User: The target is the type 4 fimbrial biogenesis protein PilY2: MKVLPMLLALAVPGLCWAEDPQTFEGAGVVFEVQVEKNLVDIDHRLYRLPNSTVRNGMPSLFQVKPGSVVSYSGTVSQPWSTITDIYIHKQMSEQELAEMIEKEQPRQDGEEQPR

The starting nanobody is: QVQLVESGGGSVQAGGSLRLSCAASGNTSSIFLTGWFRQAPGKEREGVAALEWKNLIRYYADSVKGRFTVSLDNAKNTVYLQMNSLKPEDTALYYCAATFKPIYYLILPVGNYDYWGQGTQVTVSA

The predicted pose of the binder on its target:
């Protein structure tokens, strides 16, 4: 029998670690939707989009697609922040999306654009 | 190195509004997040809002959501905190802070920020 003290337990979250929940909001373009994983890629960042996030009586996960121009909000979470509200402003065509992606290629990016 | 200077603090009655400014100079192109923090007497400094410069994603503590709005004027390298519906418990010394490190979770902890302003006082009377 070994005495394994609680020092292996992580420090209990306490007053100095109890922080308010964090929320977020943003806008961007959907690049990919992984329906089976409830994930959406917006501006090259993955977010959870749970089936409980609905609009017009249907999960938004089934309404967004590559090229959807969206605004969104939700709560910060791990491993992906969770979108709790999302609105589609317009839908880019596949060609428009492809052209946008080509212009993002780095390099050059220089960021966006040197002059 | 980046320098941050806050302004816009003052006294206001409950229900009033104030707008704080955080002017950044120096290596501003490397800023990933700018956050607003506050410290009331006898309390620890806490994060209230933050903004990601590249994608303009805005983050809020739940206690200020709907009342505070963070924004960026990129041409002036200035981040604003619009504070509406102010309450006496919003009374604090407000700081802006910045980090160059990409941080995607736990955005508001003080320890994630490396550059700090000197603060501006906000006082809300009942």
């Amino acid at each position: 029998m070994k005495v394994l003290p609680m020092l292996l337990a992580l420090a209990v979250p306490g007053l100095c670690w109890a922080e308010d929940p964090q929320t977020f909001e943003g806008a961007g373009v959907v690049f990919e939707v992984q329906v089976e994983k409830n994930l959406v890629d917006i501006d090259h960042r993955l977010y959870r989009l749970p089936n409980s996030t609905v609009r017009n009586g249907m999960p938004s996960l089934f309404q967004v697609k590559p090229g959807s121009v969206v605004s969104y909000s939700g709560t910060v979470s791990q491993p992906w922040s969770t979108i709790t509200d999302i609105y589609i402003h317009k839908q880019m065509s596949e060609q428009e999306l492809a052209e946008m992606i080509e212009k993002e290629q780095p390099r050059q990016d220089g960021e966006e654009q040197p002059r | 190195q980046v320098q941050l200077v806050e302004s816009g603090g003052g006294s206001v009655q409950a229900g009033g509004s104030l707008r704080l400014s955080c002017a950044a100079s120096g290596n501003t192109s490397s800023i990933f997040l700018t956050g607003w923090f506050r410290q009331a007497p006898g309390k620890e400094r806490e994060g209230v809002a933050a903004l990601e410069w590249k994608n303009l994603i805005r983050y809020y503590a739940d206690s200020v959501k709907g009342r505070f709005t963070v924004s960026l004027d990129n041409a002036k390298n200035t981040v604003y905190l619009q504070m509406n519906s102010l309450k006496p418990e919003d009374t604090a010394l407000y700081y802006c802070a910045a980090t160059f490190k990409p941080i995607y979770y736990l955005i508001l902890p003080v320890g994630n920020y490396d550059y700090w302003g000197q603060g501006t006082q906000v006082t809300v009377s009942a």

Where do they meet?

Expert: With each chain numbered sequentially, not by an antibody scheme, the binder's CDR2 and adjoining framework pair with a target strand through backbone hydrogen bonds to Thr23 and Glu25. Binder Glu52 and Arg58 form salt bridges with target Arg45 and Glu25, respectively. CDR3 meets target Gln22, Arg45 and the loop from Ser77 to Pro79. All structures here are computed, and every binding outcome is judged from those models, not measured.

User: What does tyrosine 105 to phenylalanine do in the binder's CDR3?

Expert: Tyr105 lies against target Ser77, Gln78 and Pro79 and hydrogen-bonds to the Pro79 backbone. Predicted binding is essentially unchanged, so the starting sequence remains the working design. Phenylalanine keeps the packing without the hydrogen bond, suggesting that the hydroxyl is dispensable.

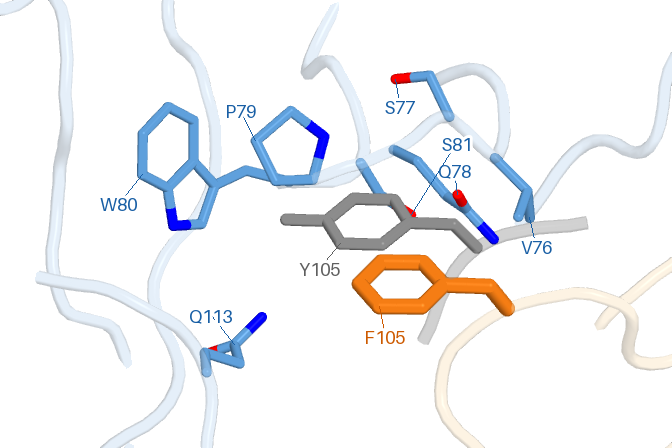
Tyrosine 105 to phenylalanine near target Ser77, Gln78 and Pro79, with the old side chain gray, the new one orange and target residues blue. Dashes in these pictures mark polar contacts in a single prediction; the description keeps to bonds found in a majority of the models.

User: And proline 109 to tyrosine?

Expert: Pro109, in CDR3, has no stable contact with the target. Predicted affinity is far lower with tyrosine, and proline stays. The variant cannot be placed reliably on PilY2. Proline restricts the backbone, so it may hold the loop in shape for its neighbours.

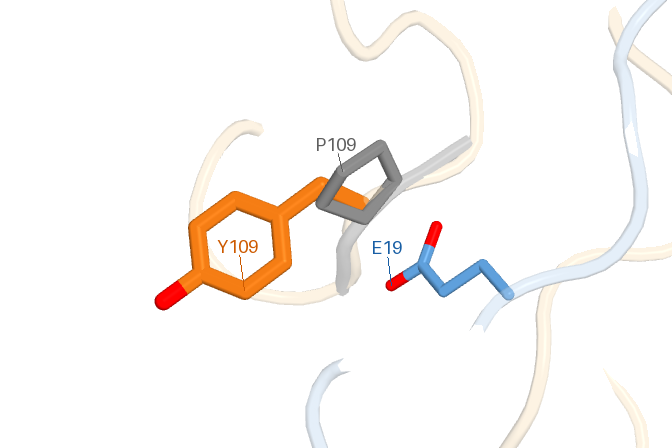
Proline 109 to tyrosine, overlaid on the earlier pose near target Glu19.

User: What about serine 30 to aspartate together with leucine 106 to asparagine?

Expert: Ser30 in CDR1 makes no lasting contact, while Leu106 in CDR3 grazes target Gln22 and Val76. The pair is predicted to bind more tightly, and both substitutions enter the working design. Asp30 still has no partner, and Asn106 lightly touches target Glu19, Gln22, Val76 and Gln78. Two framework contacts with target Asp20 disappear. Asparagine may suit its mostly polar surroundings better than leucine, but this round cannot separate the two changes.

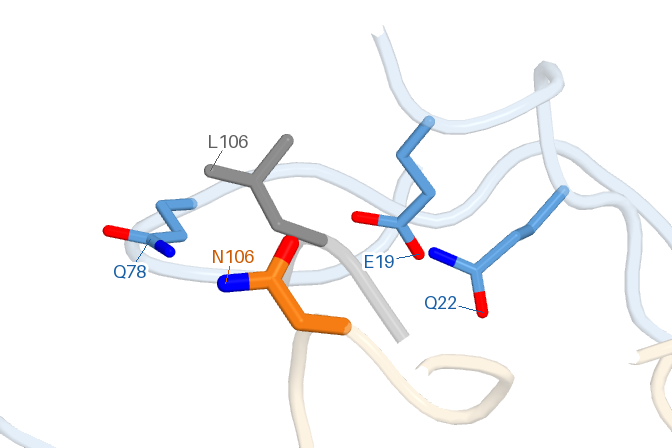
Leucine 106 to asparagine beside target Glu19, Gln22 and Gln78.

User: How does tyrosine 104 to tryptophan fare?

Expert: Tyr104 in CDR3 rests against target Arg45 and Glu111. Predicted binding is much weaker, so tyrosine is retained. The binder shifts, with tryptophan settling on target Met100, while binder Tyr60 and Tyr105 lose hydrogen bonds to target Glu25 and Pro79. The larger ring probably does not fit the original arrangement.

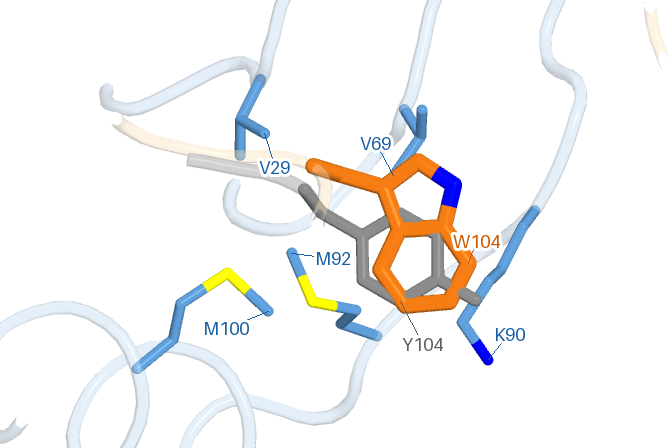
Tyrosine 104 to tryptophan near target Met92 and Met100, with the earlier binder overlaid on the variant's pose.

User: What happens with aspartate 30 to glycine?

Expert: Asp30 has no steady partner on the target. Predicted affinity is about the same, and the working design keeps aspartate. Glycine makes no contact either. This tolerance hints that Asn106 accounts for the earlier gain, although that substitution is not tested alone.

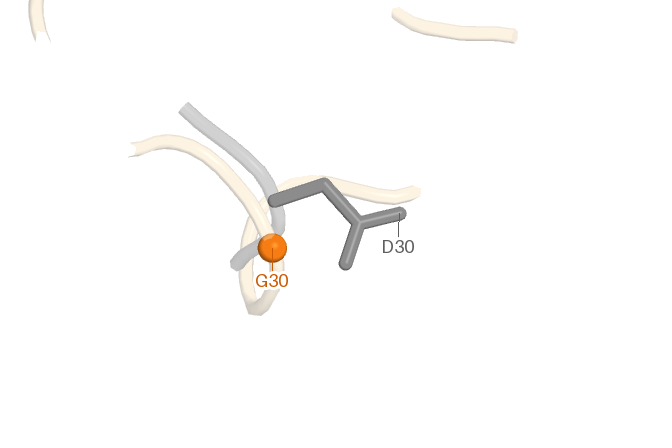
Aspartate 30 to glycine, with no target residue near enough to draw.

User: And asparagine 55 to phenylalanine, in CDR2?

Expert: Asn55 brushes target Ala27, Asp43 and Arg45. The substitution is expected to reduce affinity sharply and is dropped. No dependable binding arrangement emerges, perhaps because a bulky nonpolar ring is poorly suited to this charged patch.

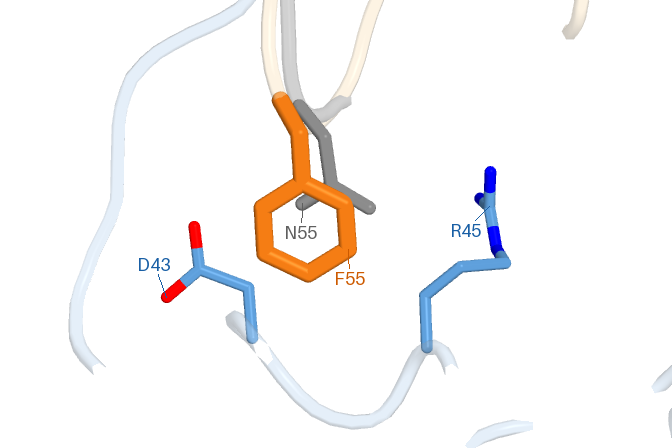
Asparagine 55 to phenylalanine, overlaid on the earlier pose beside target Asp43 and Arg45.

User: What does tyrosine 59 to phenylalanine do?

Expert: Tyr59 in CDR2 sits against target Phe24 and Val76. Predicted binding is reduced, so tyrosine stays. Phenylalanine touches the same two residues, and the contacts therefore do not explain the loss. The hydroxyl seems to contribute here, unlike at position 105.

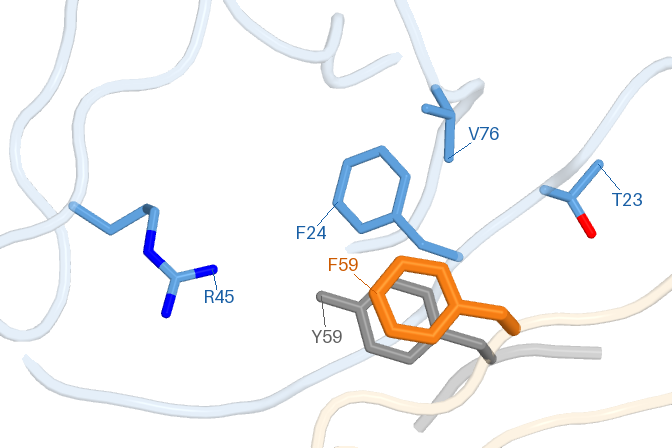
Tyrosine 59 to phenylalanine beside target Phe24 and Val76.

User: Suppose a round combines asparagine 55 to aspartate with leucine 108 to lysine?

Expert: Asn55 lies at the edge of target Ala27, Asp43 and Arg45. Leu108 in CDR3 packs against target Gln22 and hydrogen-bonds to it through its own backbone. The variant is predicted to bind far more weakly, and neither change is kept. Its placement is too uncertain to assign contacts. Aspartate might be repelled by target Asp43, or lysine might spoil the packing on Gln22; either or both could be responsible.

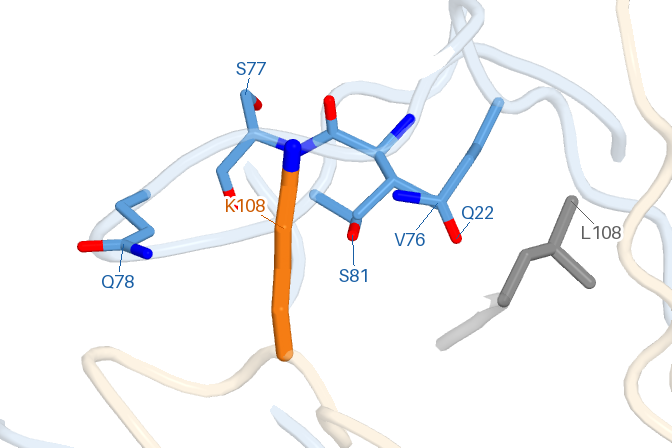
Leucine 108 to lysine, overlaid on the earlier pose near target Gln22 and Val76.

User: How about tyrosine 105 to aspartate plus isoleucine 107 to asparagine?

Expert: Tyr105 covers the target loop from Ser77 to Pro79, and the backbone of Ile107, also in CDR3, hydrogen-bonds to target Gln22. Predicted affinity is lower, so the pair is set aside. Asp105 only skims target Gln78, while Asn107 bonds to the backbones of Ser77 and Pro79. The binder moves, picking up target Leu15 through Trp17 but losing packing contacts on Phe24, Val76 and Arg45. Removing the ring may loosen the original fit, though the two effects cannot be separated.

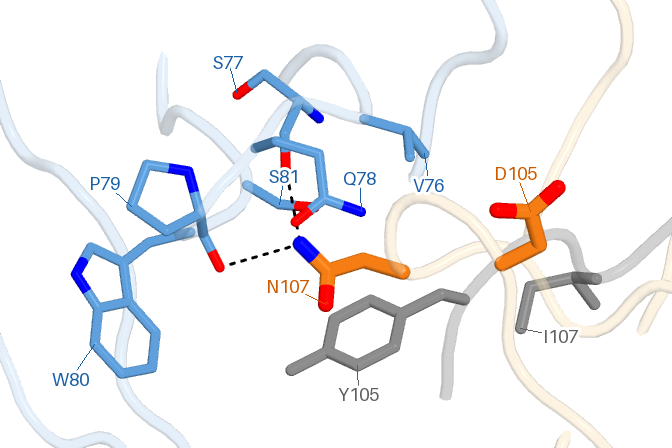
Tyrosine 105 to aspartate and isoleucine 107 to asparagine near target Ser77 through Pro79, with the earlier binder overlaid on the variant's pose.

User: What about asparagine 55 to arginine?

Expert: Asn55 has only its glancing contacts with target Ala27, Asp43 and Arg45. Predicted binding is stronger, and arginine joins the working design. It hydrogen-bonds to the target's Asp43 backbone and packs along Arg45, despite the nearby positive charges of target Arg45 and Arg107. A long hydrogen-bond donor plausibly supplies what phenylalanine and aspartate cannot.

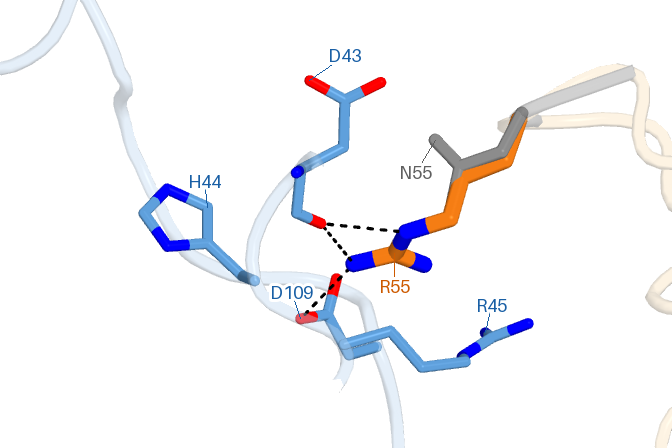
Asparagine 55 to arginine beside target Asp43, His44, Arg45 and Asp109.

User: And next door, leucine 56 to lysine?

Expert: Leu56 makes only slight contact with target Glu25. Predicted affinity is much lower with lysine, so leucine remains. The binder repositions, and lysine finds no stable partner, not even that glutamate. Leucine may support the shape of CDR2, but its contacts alone do not explain so large a loss.

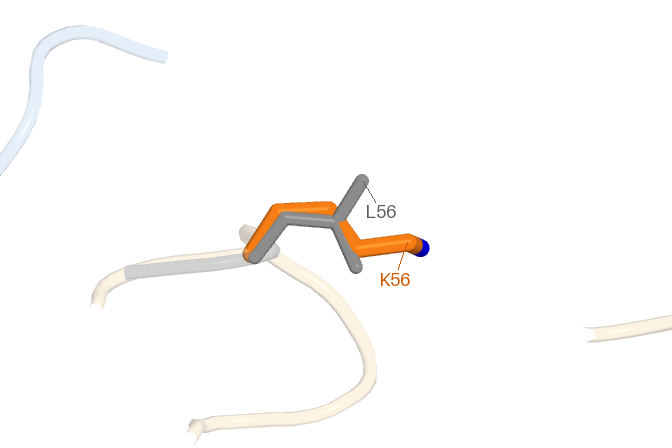
Leucine 56 to lysine, with the earlier binder overlaid on the variant's pose and no target residue near enough to draw.

User: What comes of phenylalanine 32 to asparagine?

Expert: Phe32 in CDR1 just reaches target Arg45. This substitution is expected to enhance affinity and is carried forward. Asn32 has no steady target contact, but binder Tyr104 leaves target Arg45 and gains a hydrogen bond to the Glu112 backbone. Binder Glu46 and Glu52 also come near like charges. The benefit looks indirect: removing the ring may let CDR3 settle against the target's C-terminal tail.

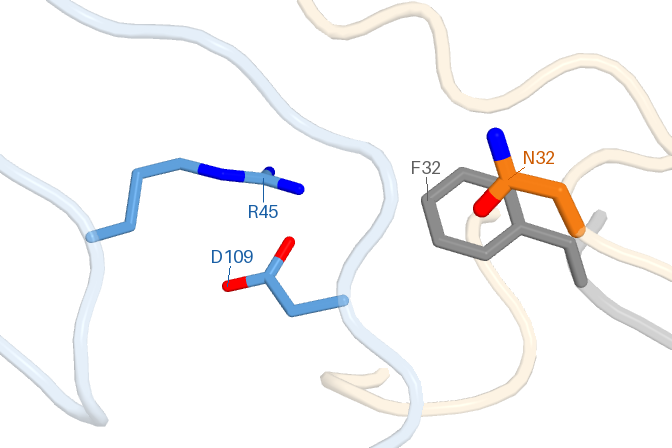
Phenylalanine 32 to asparagine near target Arg45 and Asp109.

User: How does tyrosine 105 to isoleucine compare?

Expert: In the current working design, Tyr105 packs against target Gln78 and hydrogen-bonds to it. Predicted binding is weaker, and tyrosine is kept. Isoleucine retains the packing without the bond. Elsewhere, binder Arg55 loses a salt bridge to target Glu111, and binder Pro102 loses contact with Gly110. Since phenylalanine is tolerated in the starting design, the flat ring may matter more than the hydroxyl.

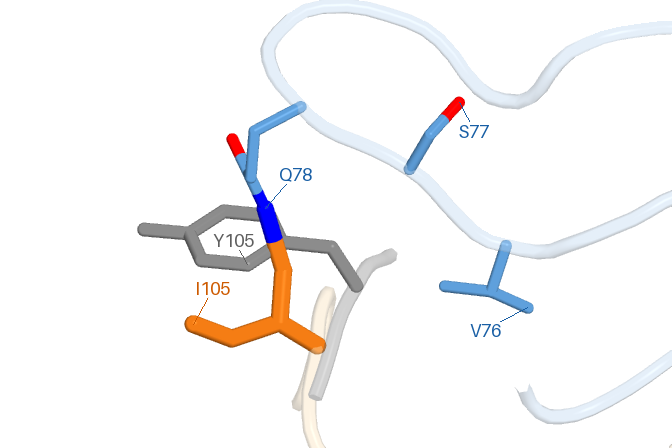
Tyrosine 105 to isoleucine beside target Val76, Ser77 and Gln78.

User: And isoleucine 107 to methionine?

Expert: Ile107 holds target Gln22 through a backbone hydrogen bond. The variant is predicted to bind much more weakly and is not adopted. That bond survives, and binder Asn106 adds another to Gln22, but binder Pro102 and Tyr104 lose contacts with target Gly110, Glu112 and Gln113. Branched isoleucine may brace CDR3 in a way that flexible methionine cannot.

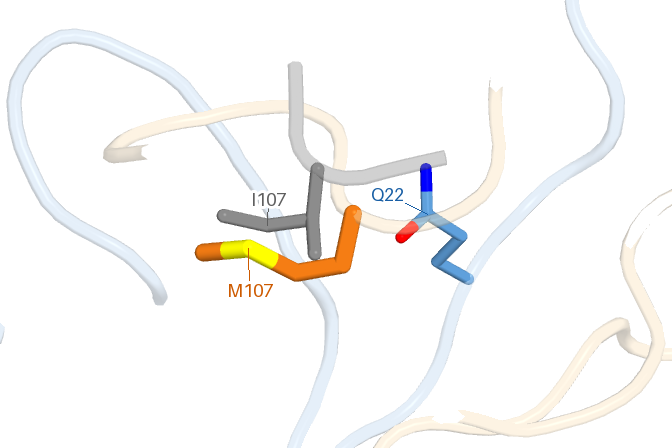
Isoleucine 107 to methionine beside target Gln22.

User: What about tyrosine 59 to serine?

Expert: Tyr59 still rests on target Phe24 and Val76. Predicted binding is greatly reduced, so tyrosine stays. The variant has no convincing placement, probably because serine is too small to cover this hydrophobic patch.

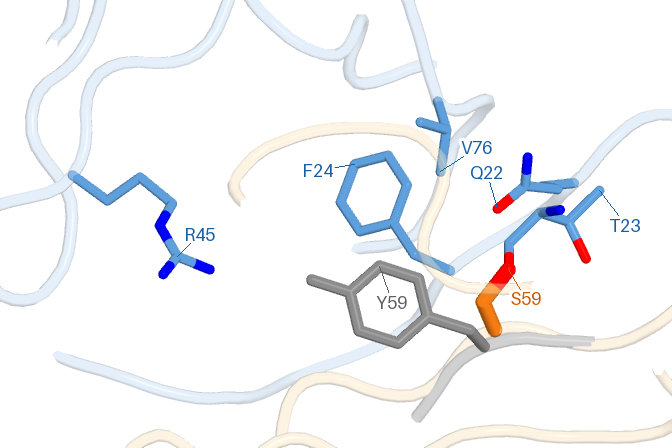
Tyrosine 59 to serine, overlaid on the earlier pose near target Phe24 and Val76.

User: Which design is best overall?

Expert: The one carrying Asp30, Asn32, Arg55 and Asn106. Its modelled interface is confident, and its predicted affinity is far higher than the starting nanobody's.

Its sequence is: QVQLVESGGGSVQAGGSLRLSCAASGNTSDINLTGWFRQAPGKEREGVAALEWKRLIRYYADSVKGRFTVSLDNAKNTVYLQMNSLKPEDTALYYCAATFKPIYYNILPVGNYDYWGQGTQVTVSA

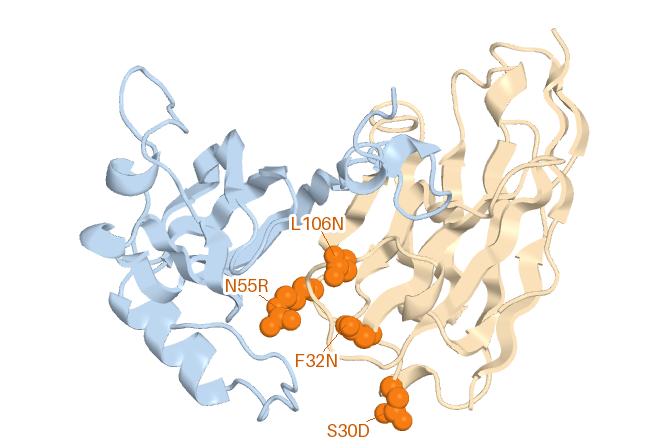
The whole final complex, with the target pale blue, the binder pale orange and side chains that differ from the start as orange spheres.

User: So what does this target want from a binder?

Expert: The predictions favor backbone pairing of binder Arg58 and Tyr60 with target Glu25 and Thr23, and a tyrosine at 59, hydroxyl included, over target Phe24 and Val76. Near target Arg45, which pairs with binder Glu52, they favor a long, positive hydrogen-bond donor at 55 that reaches target Asp43 and Glu111.

In CDR3, they favor tyrosine at 104 against the target's tail, an aromatic ring at 105 by target Gln78, possibly a polar residue at 106, and Ile107 and Leu108 along target Gln22. In CDR1, asparagine is preferred to phenylalanine at 32, while position 30 appears tolerant.

They argue against phenylalanine at 55, tryptophan at 104 and a small residue at 59. They also caution against replacing Leu56, Ile107 or Pro109, whose side chains touch the target little but may shape the loops that do.